The target was a protein from the cyanobacterium Okeania that contains a plant O-methyltransferase dimerisation domain; the sequence used may be only one domain of it. The site combined a helical surface with neighbouring strands and loops, and the binder was a 126-residue nanobody, numbered sequentially rather than by an antibody scheme. Every structure and binding effect described here was computed, and none was measured.

Target sequence: MPSPTTLLEAIRGYRISQCIYIAAKLGIADLLKDGEQHSDALASATNTNKDAIYRLLRALASVGIFAETQPHYFQLTPLAAYLQSDVPNCSIKLIQSVT

Starting nanobody: EVQLVESGGGLVQAGDSLRLSCTASGRTDDIANTAWFRQAPGKEREFVSVIYLLLGPTDYADSVRGRFSISADSAKNTVYLQMNSLKPEDTAVYYCAVAYYDEASKPYNPDGYSHWGQGTQVTVSS

This is the structural model for those sequences.
């Protein structure tokens, strides 16, 4: 039986999927392979707005894909490896091909 | 507005197991993650484990990886920490903490959490 919590979870999942798609397109997980990075450095490497990239990172950190280790510094989590070479390439290719 | 109650602590011998529970009541909507921290005498509060409730990923401090397991029962608003192969070094007060989605980005730092239980003592004798 659906409930308000179930509907909210579905809506949140859709919004998070869009954020995952953007992060995959920008290659964020690959940029973080060698350790944590400041969000400004990630913005520079992806030619994106600093505030927009920070909000993206915070959204994905809220579901455990990235983690903010100190203000504005982000690192990979075990789940984020799911979006890299440790995951079937078809999952990453599918996300990127939907662009 | 959320209340967190830890339980399951106690005195055990090295090699024993314990299971801690953290039950949330009150405002439980929009909780993004639940984490366990611990504080030994004379030390700062340190990260132990975290579980994210939407997608389910977990993480652990290196000192407990492979021995501790975190899980959630959403029907009971309860998160568990199964602690196996306990060592005297695991002796501490264990705290659970929750972060809501709009503030949940720093899972490993106590400063990333605004809502804490009162703690449960775990003592592991040799």
């Amino acid at each position: 039986m659906p409930s308000p919590t179930t509907l909210l979870e579905a809506i949140r999942g859709y919004r998070i999927s869009q954020c995952i798609y953007i992060a995959a397109k920008l290659g964020i997980a690959d940029l973080l392979k060698d350790g944590e990075q400041h969000s400004d450095a990630l913005a520079s490497a992806t030619n994106t707005n600093k505030d927009a990239i920070y909000r993206l990172l915070r959204a994905l950190a809220s579901v455990g894909i990235f983690a903010e280790t100190q203000p504005h510094y982000f690192q990979l989590t075990p789940l984020a490896a799911y979006l890299q070479s440790d995951v079937p390439n078809c999952s990453i290719k599918l996300i990127q091909s939907v662009t | 507005e959320v209340q967190l109650v830890e339980s399951g602590g106690g005195l055990v011998q090295a090699g024993d197991s314990l299971r801690l529970s953290c039950t949330a009541s009150g405002r439980t909507d929009d909780i993004a993650n639940t984490a366990w921290f611990r504080q030994a005498p004379g030390k700062e509060r340190e990260f132990v484990s975290v579980i994210y409730l939407l997608l389910g990923p977990t993480d652990y401090a290196d000192s407990v990886r492979g021995r501790f397991s975190i899980s959630a029962d959403s029907a009971k608003n309860t998160v568990y920490l199964q602690m196996n192969s306990l060592k005297p070094e695991d002796t501490a007060v264990y705290y659970c903490a929750v972060a809501y989605y709009d503030e949940a980005s720093k899972p490993y730092n106590p400063d990333g959490y605004s809502h804490w239980g009162q703690g449960t003592q775990v003592t592991v004798s040799s």

Each step mutated the parent sequence, meaning the best design so far. Mutated positions always belong to the nanobody, and the residues they touched belong to the target.

The first step combined Tyr52→Ile and Leu54→Ile in CDR2 with Ser105→Pro and Tyr108→Thr in CDR3. Tyr52 had rested on Ser62, Val63 and Gly64, Leu54 on Arg12, and Tyr108 on Ala67. Ser105 had hydrogen-bonded to Arg58 and Glu68. Predicted affinity fell sharply relative to the parent sequence. No reliable pose emerged, so the four effects could not be separated.

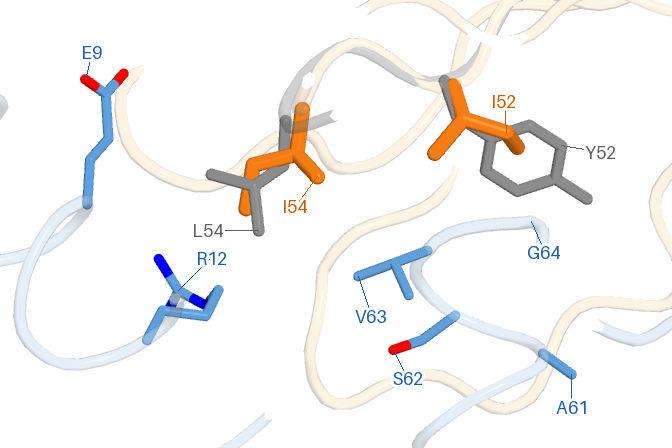
Leu54→Ile and Tyr52→Ile laid onto the parent's pose near Arg12 and Ser62 to Gly64, with old side chains gray, new ones orange and target residues blue. Here and below, any dashes link polar atoms that lie close in one sampled model; the text counts only contacts that most of the models share.

Next came Tyr101→Asn, Ala104→Tyr and Ser105→Lys, all in CDR3. Tyr101 had lain against Arg12 and Ser62, Ala104 against Ser62, and Ser105 against Arg58 and Glu68. The change was predicted to hurt binding badly, and the placement became uncertain. Crowding near Ser62, or a positive lysine beside Arg58, may have contributed.

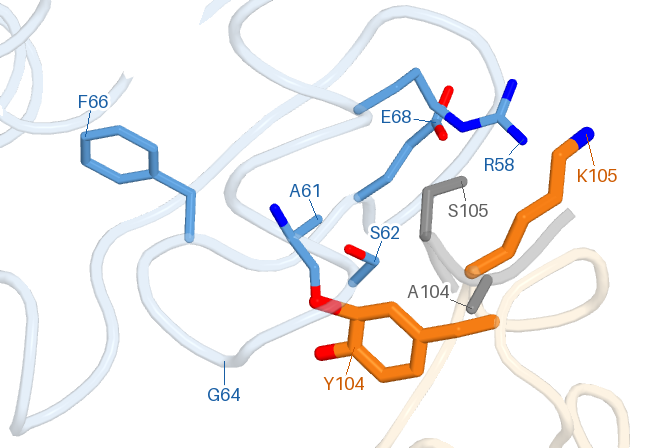
Ser105→Lys and Ala104→Tyr near Arg58, Ser62 and Glu68.

Asp30→Tyr, Pro57→Phe and Asp59→Gln altered CDR1's salt bridge to Arg12 and CDR2's contacts with Leu79 and Pro78, respectively. Modelled binding worsened, with no dependable pose. Tyrosine cannot form that salt bridge, though either of the other mutations could also have mattered.

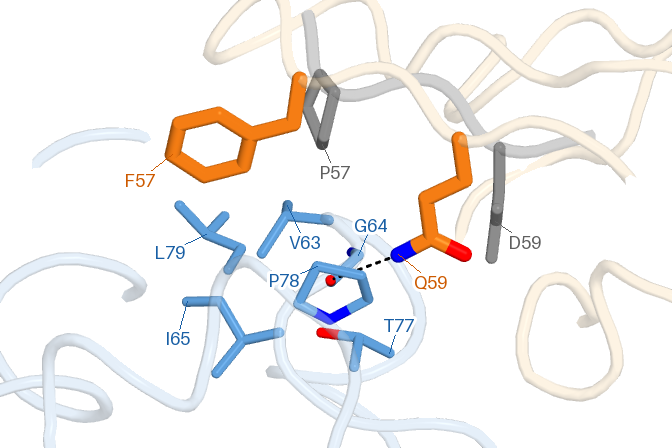
Pro57→Phe and Asp59→Gln near Pro78 and Leu79.

Leu54→Ile was then tried alone, at the contact with Arg12. The computed effect was unfavorable for binding, and the nanobody could not be placed with confidence. Isoleucine is as hydrophobic as leucine but branches closer to the backbone, so shape probably mattered here.

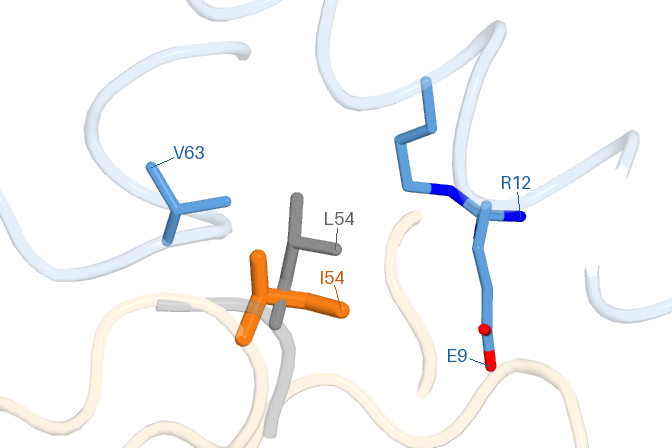
Leu54→Ile near Glu9, Arg12 and Val63.

The following step joined Tyr52→Trp, Tyr101→Asn, Ser105→Gly and Lys106→Gln. The tyrosines had shared Ser62, with Tyr52 also on Val63 and Gly64 and Tyr101 on Arg12. Ser105 had bonded to Arg58 and Glu68, and Lys106 had leaned on Glu68. Against the parent sequence, this variant lost heavily on predicted affinity. Without a trustworthy pose, no single mutation could be blamed.

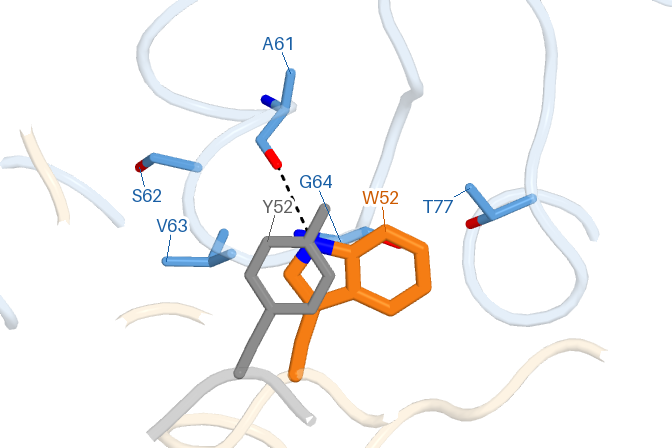
Tyr52→Trp near Ser62, Val63 and Gly64.

Leu54→Phe, Ala104→Pro and Lys106→Phe replaced residues that had touched Arg12, Ser62 and Glu68, respectively. Predicted affinity increased, and this variant became the parent sequence. Phe54 spread over Glu9, Arg12, Gly13 and Val63, while Phe106 lay along Glu68, Thr69, Gln70 and Pro71. Pro104 only grazed Arg58, Ser105 lost its contacts with Arg58, and Tyr52 left Ser62. The broader packing of the two rings plausibly outweighed those losses.

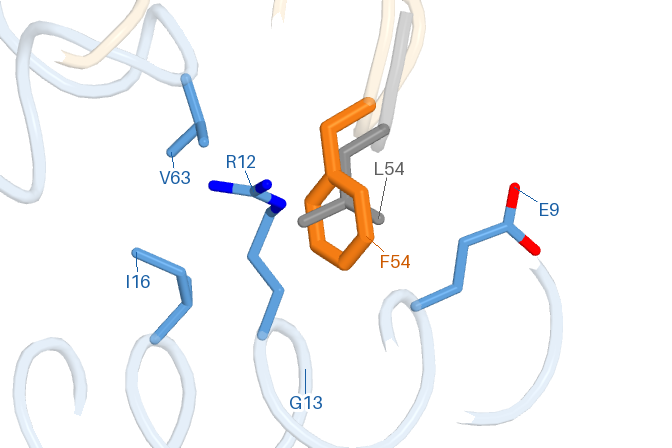
Leu54→Phe near Glu9, Arg12, Gly13 and Val63.

Tyr52→Glu, Leu55→Arg and Phe106→Leu followed. Tyr52 had covered Val63 and Gly64, Leu55 had met Val63 and Ile65, and Phe106 had spanned Glu68 to Pro71. The change was predicted to be very harmful to binding, and no convincing pose remained. Burying two charges against a nonpolar patch was a likely cost, possibly compounded by the missing ring at 106.

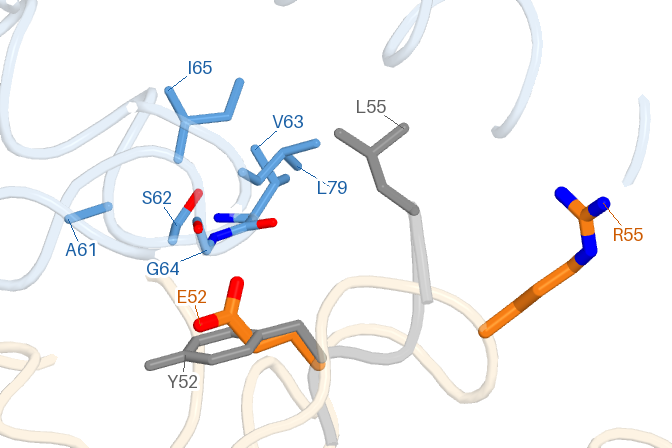
Leu55→Arg and Tyr52→Glu laid onto the parent's pose near Val63, Gly64 and Ile65.

Pro107→Thr changed a CDR3 residue that by then only brushed Ala67 and Glu68. Modelled binding improved, and the mutation was carried forward. Thr107 made a backbone-to-backbone hydrogen bond with Glu68, while Asp59 regained Pro78 and Tyr108 reached Thr69. Proline lacks a backbone NH, so replacing it may have helped the loop pair with the target's strand.

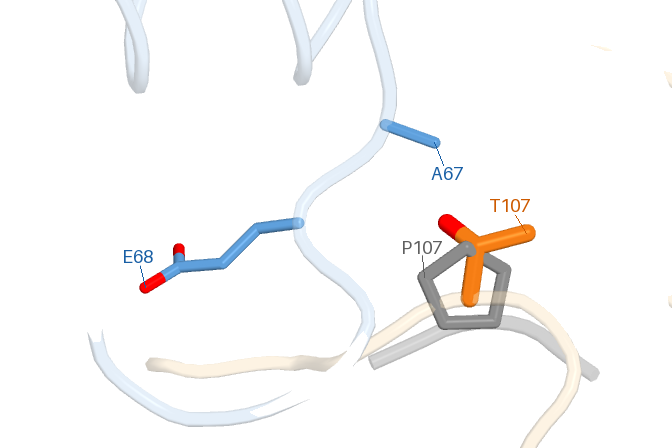
Pro107→Thr beside Ala67 and Glu68.

Tyr101→Ser, Thr107→Pro and Asn109→Ser came next. Tyr101 had rested on Arg12 and Ser62, Thr107 had bonded to Glu68, and Asn109 had skimmed Thr69. The computed effect on binding was unfavorable. Ser101 hydrogen-bonded to Arg12, but Asp30's salt bridge to it disappeared, along with the bond at 107 and Tyr108's contact with Thr69. Ser109 made no lasting contact. One new hydrogen bond apparently could not repay these losses.

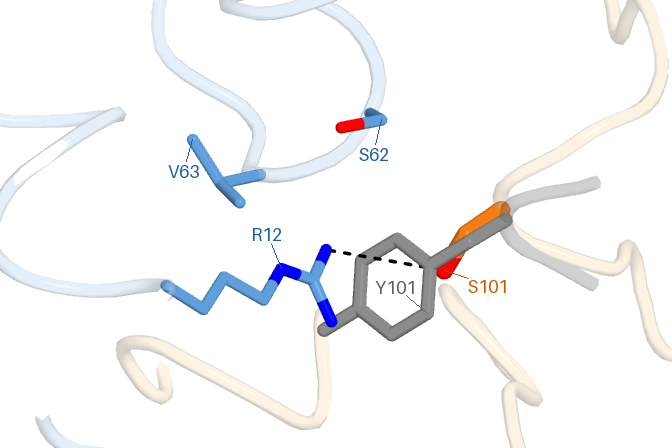
Tyr101→Ser near Arg12 and Ser62.

Another step combined Tyr52→Arg, Asp59→Thr, Thr107→Ser and Asn109→Ser, at the contacts with Val63 and Gly64, Pro78, Glu68 and Thr69, respectively. This variant fell far behind the parent sequence in predicted affinity and had no reliable pose. Arginine may have suited the nonpolar surface under position 52 poorly, but it was not tested alone.

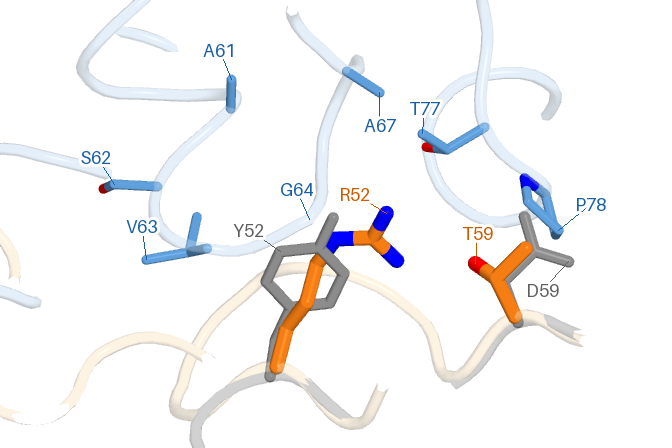
Tyr52→Arg and Asp59→Thr laid onto the parent's pose near Val63, Gly64 and Pro78.

Phe54→Asp, Leu55→Tyr and Tyr108→Asn were then made together. Phe54 had covered Glu9, Arg12, Gly13 and Val63, Leu55 had touched Val63 and Ile65, and Tyr108 had touched Ala67 and Thr69. Predicted affinity dropped steeply, and the pose was left in doubt. Aspartate might have paired with Arg12, but it also brought negative charge toward Glu9, and the variant gave up two packing rings.

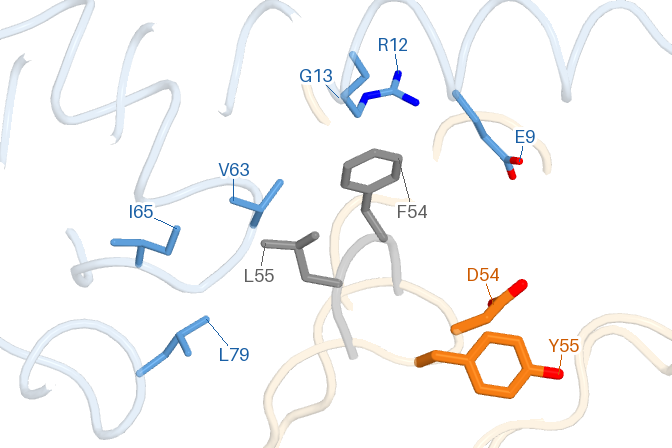
Phe54→Asp and Leu55→Tyr laid onto the parent's pose near Glu9, Arg12, Val63 and Ile65.

Ala99→Arg lengthened a CDR3 residue that had no persistent target contact. The change was predicted to hurt binding. Arg99 only glanced off Ala61 and Ser62, perhaps bringing a bulky charge to the interface without a partner in this setting.

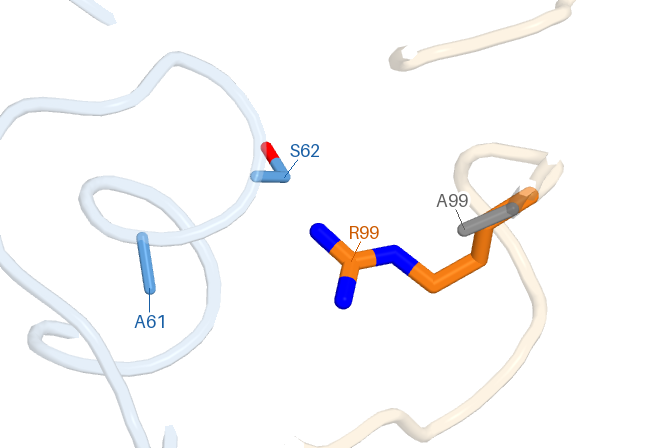
Ala99→Arg near Ala61 and Ser62.

Phe54→Ile altered only the residue lying across Glu9, Arg12, Gly13 and Val63. Modelled binding worsened greatly. Ile54 kept just Arg12, suggesting that a compact, branched side chain could not cover the surface the flat ring had reached.

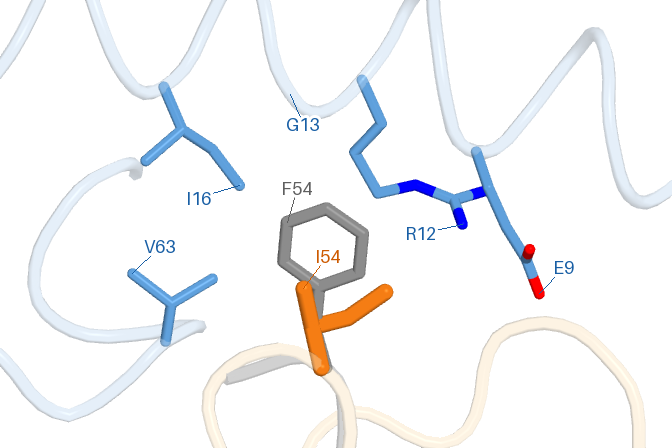
Phe54→Ile near Glu9, Arg12, Gly13 and Val63.

Pro57→Val, Ser105→His and Thr107→Asn changed a contact with Leu79, a faint touch on Glu68 and the backbone bond to Glu68, respectively. The computed effect was unfavorable for binding. Asn107 kept that bond, added hydrogen bonds to the backbones of Ala61 and Glu68, and rested on Ala67, while Val57 and His105 made only light contact. However, Leu55 lost Val63, Tyr101 lost Ser62 and Phe106 lost Thr69. The extra polar bonds seemed to come at the expense of packing.

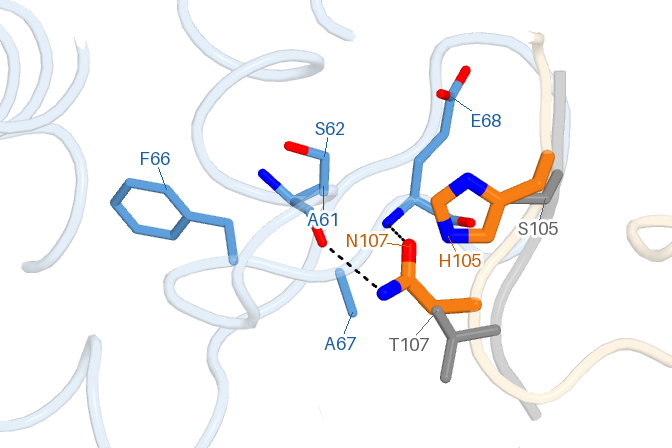
Thr107→Asn and Ser105→His near Ala61, Ser62, Ala67 and Glu68.

Tyr52→Ala, Pro57→His, Tyr101→Phe and Phe106→Ala followed. The old residues had met Val63 and Gly64, Leu79, Arg12 and Ser62, and Glu68 to Pro71, respectively. Against the parent sequence, the variant lost by a wide margin on predicted affinity, with no credible pose. Cutting two rings back to methyl groups probably removed too much contact surface.

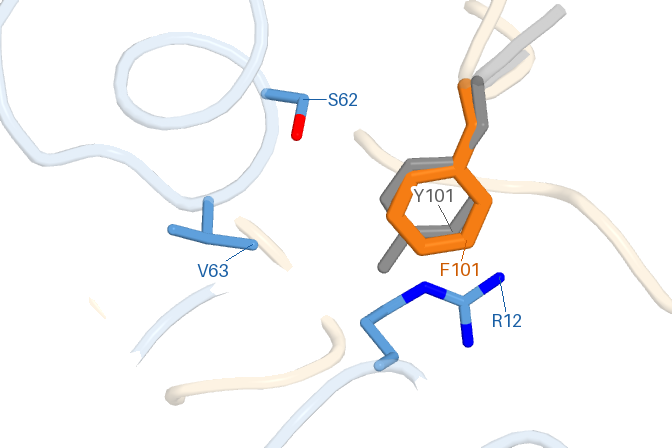
Tyr101→Phe laid onto the parent's pose near Arg12, Ser62 and Val63.

Thr34→Met, Pro57→Gly, Ala99→Arg and Thr107→Pro were then combined. Thr34, in CDR1, and Ala99 had no stable contacts, whereas Pro57 had touched Leu79 and Thr107 had bonded to Glu68. Predicted affinity rose, making this the parent sequence. Arg99 now hydrogen-bonded to the backbone of Ser62, and Leu55 picked up Leu79, which Gly57 only grazed. Met34 stayed clear of the target, Pro107 gave up the backbone bond, Tyr101 lost Ser62 and Phe106 lost Thr69. Since Ala99→Arg alone had scored worse, and Thr107 had earlier beaten proline, the gain probably depended on the combination. Glycine may have let CDR2 settle differently.

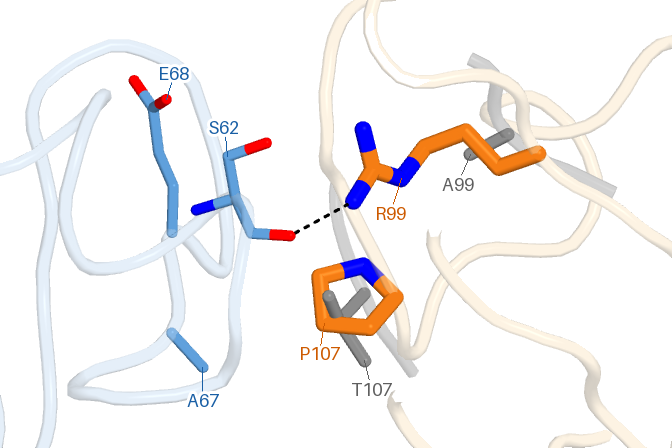
Thr107→Pro and Ala99→Arg near Ser62, Ala67 and Glu68.

Met34→Thr reverted a residue with no lasting target contact. The change was predicted to be about neutral for binding, and the parent sequence was kept. Thr34 made no steady contact either, suggesting that methionine had contributed little to the preceding gain.

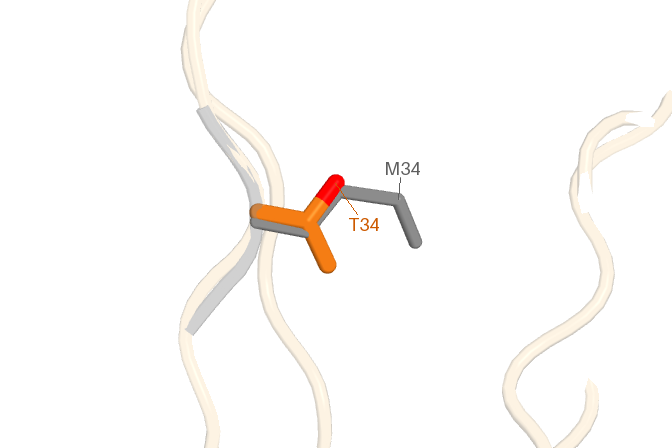
Met34→Thr, with no target residue close enough to be drawn.

The best design overall carried Thr34→Met, Leu54→Phe, Pro57→Gly, Ala99→Arg, Ala104→Pro and Lys106→Phe. Its predicted binding was far better than that of the starting nanobody, and its interface was modelled with confidence.

Final nanobody: EVQLVESGGGLVQAGDSLRLSCTASGRTDDIANMAWFRQAPGKEREFVSVIYLFLGGTDYADSVRGRFSISADSAKNTVYLQMNSLKPEDTAVYYCAVRYYDEPSFPYNPDGYSHWGQGTQVTVSS

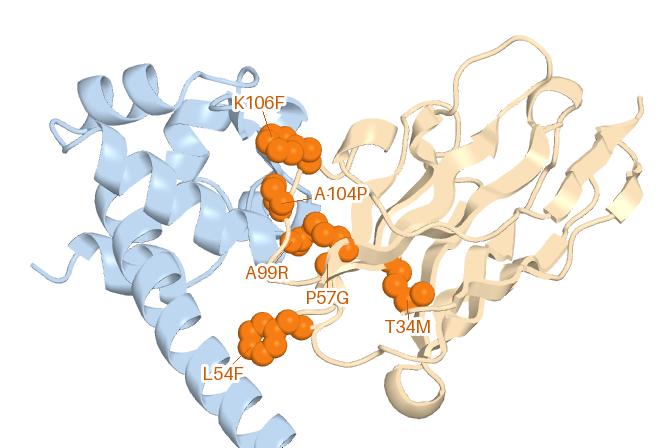
The final complex, with the target pale blue, the nanobody pale orange and the side chains that differ from the start shown as orange spheres.

On this target, the predictions favored broad aromatic and hydrophobic packing. The clearest case was a flat ring at nanobody position 54, over the target's Arg12, Gly13 and Val63. Beside it, Tyr52 covered Val63 and Gly64, Leu55 met Val63, Ile65 and Leu79, and Asp59 rested on Pro78. In CDR3, Tyr101 lay on Arg12, Phe106 on Glu68, Gln70 and Pro71, and Tyr108 on Ala67 and Thr69. The evidence for these other residues came from combined mutations and was less direct. Arg99's bond to the Ser62 backbone was favored only alongside other changes, including Gly57. The preference at 107 also depended on context, and position 34 accepted either threonine or methionine.

The predictions disfavored isoleucine at 54, as well as combinations that put charge at 52, 54 or 55, shrank the interface rings, or traded packing for extra hydrogen bonds.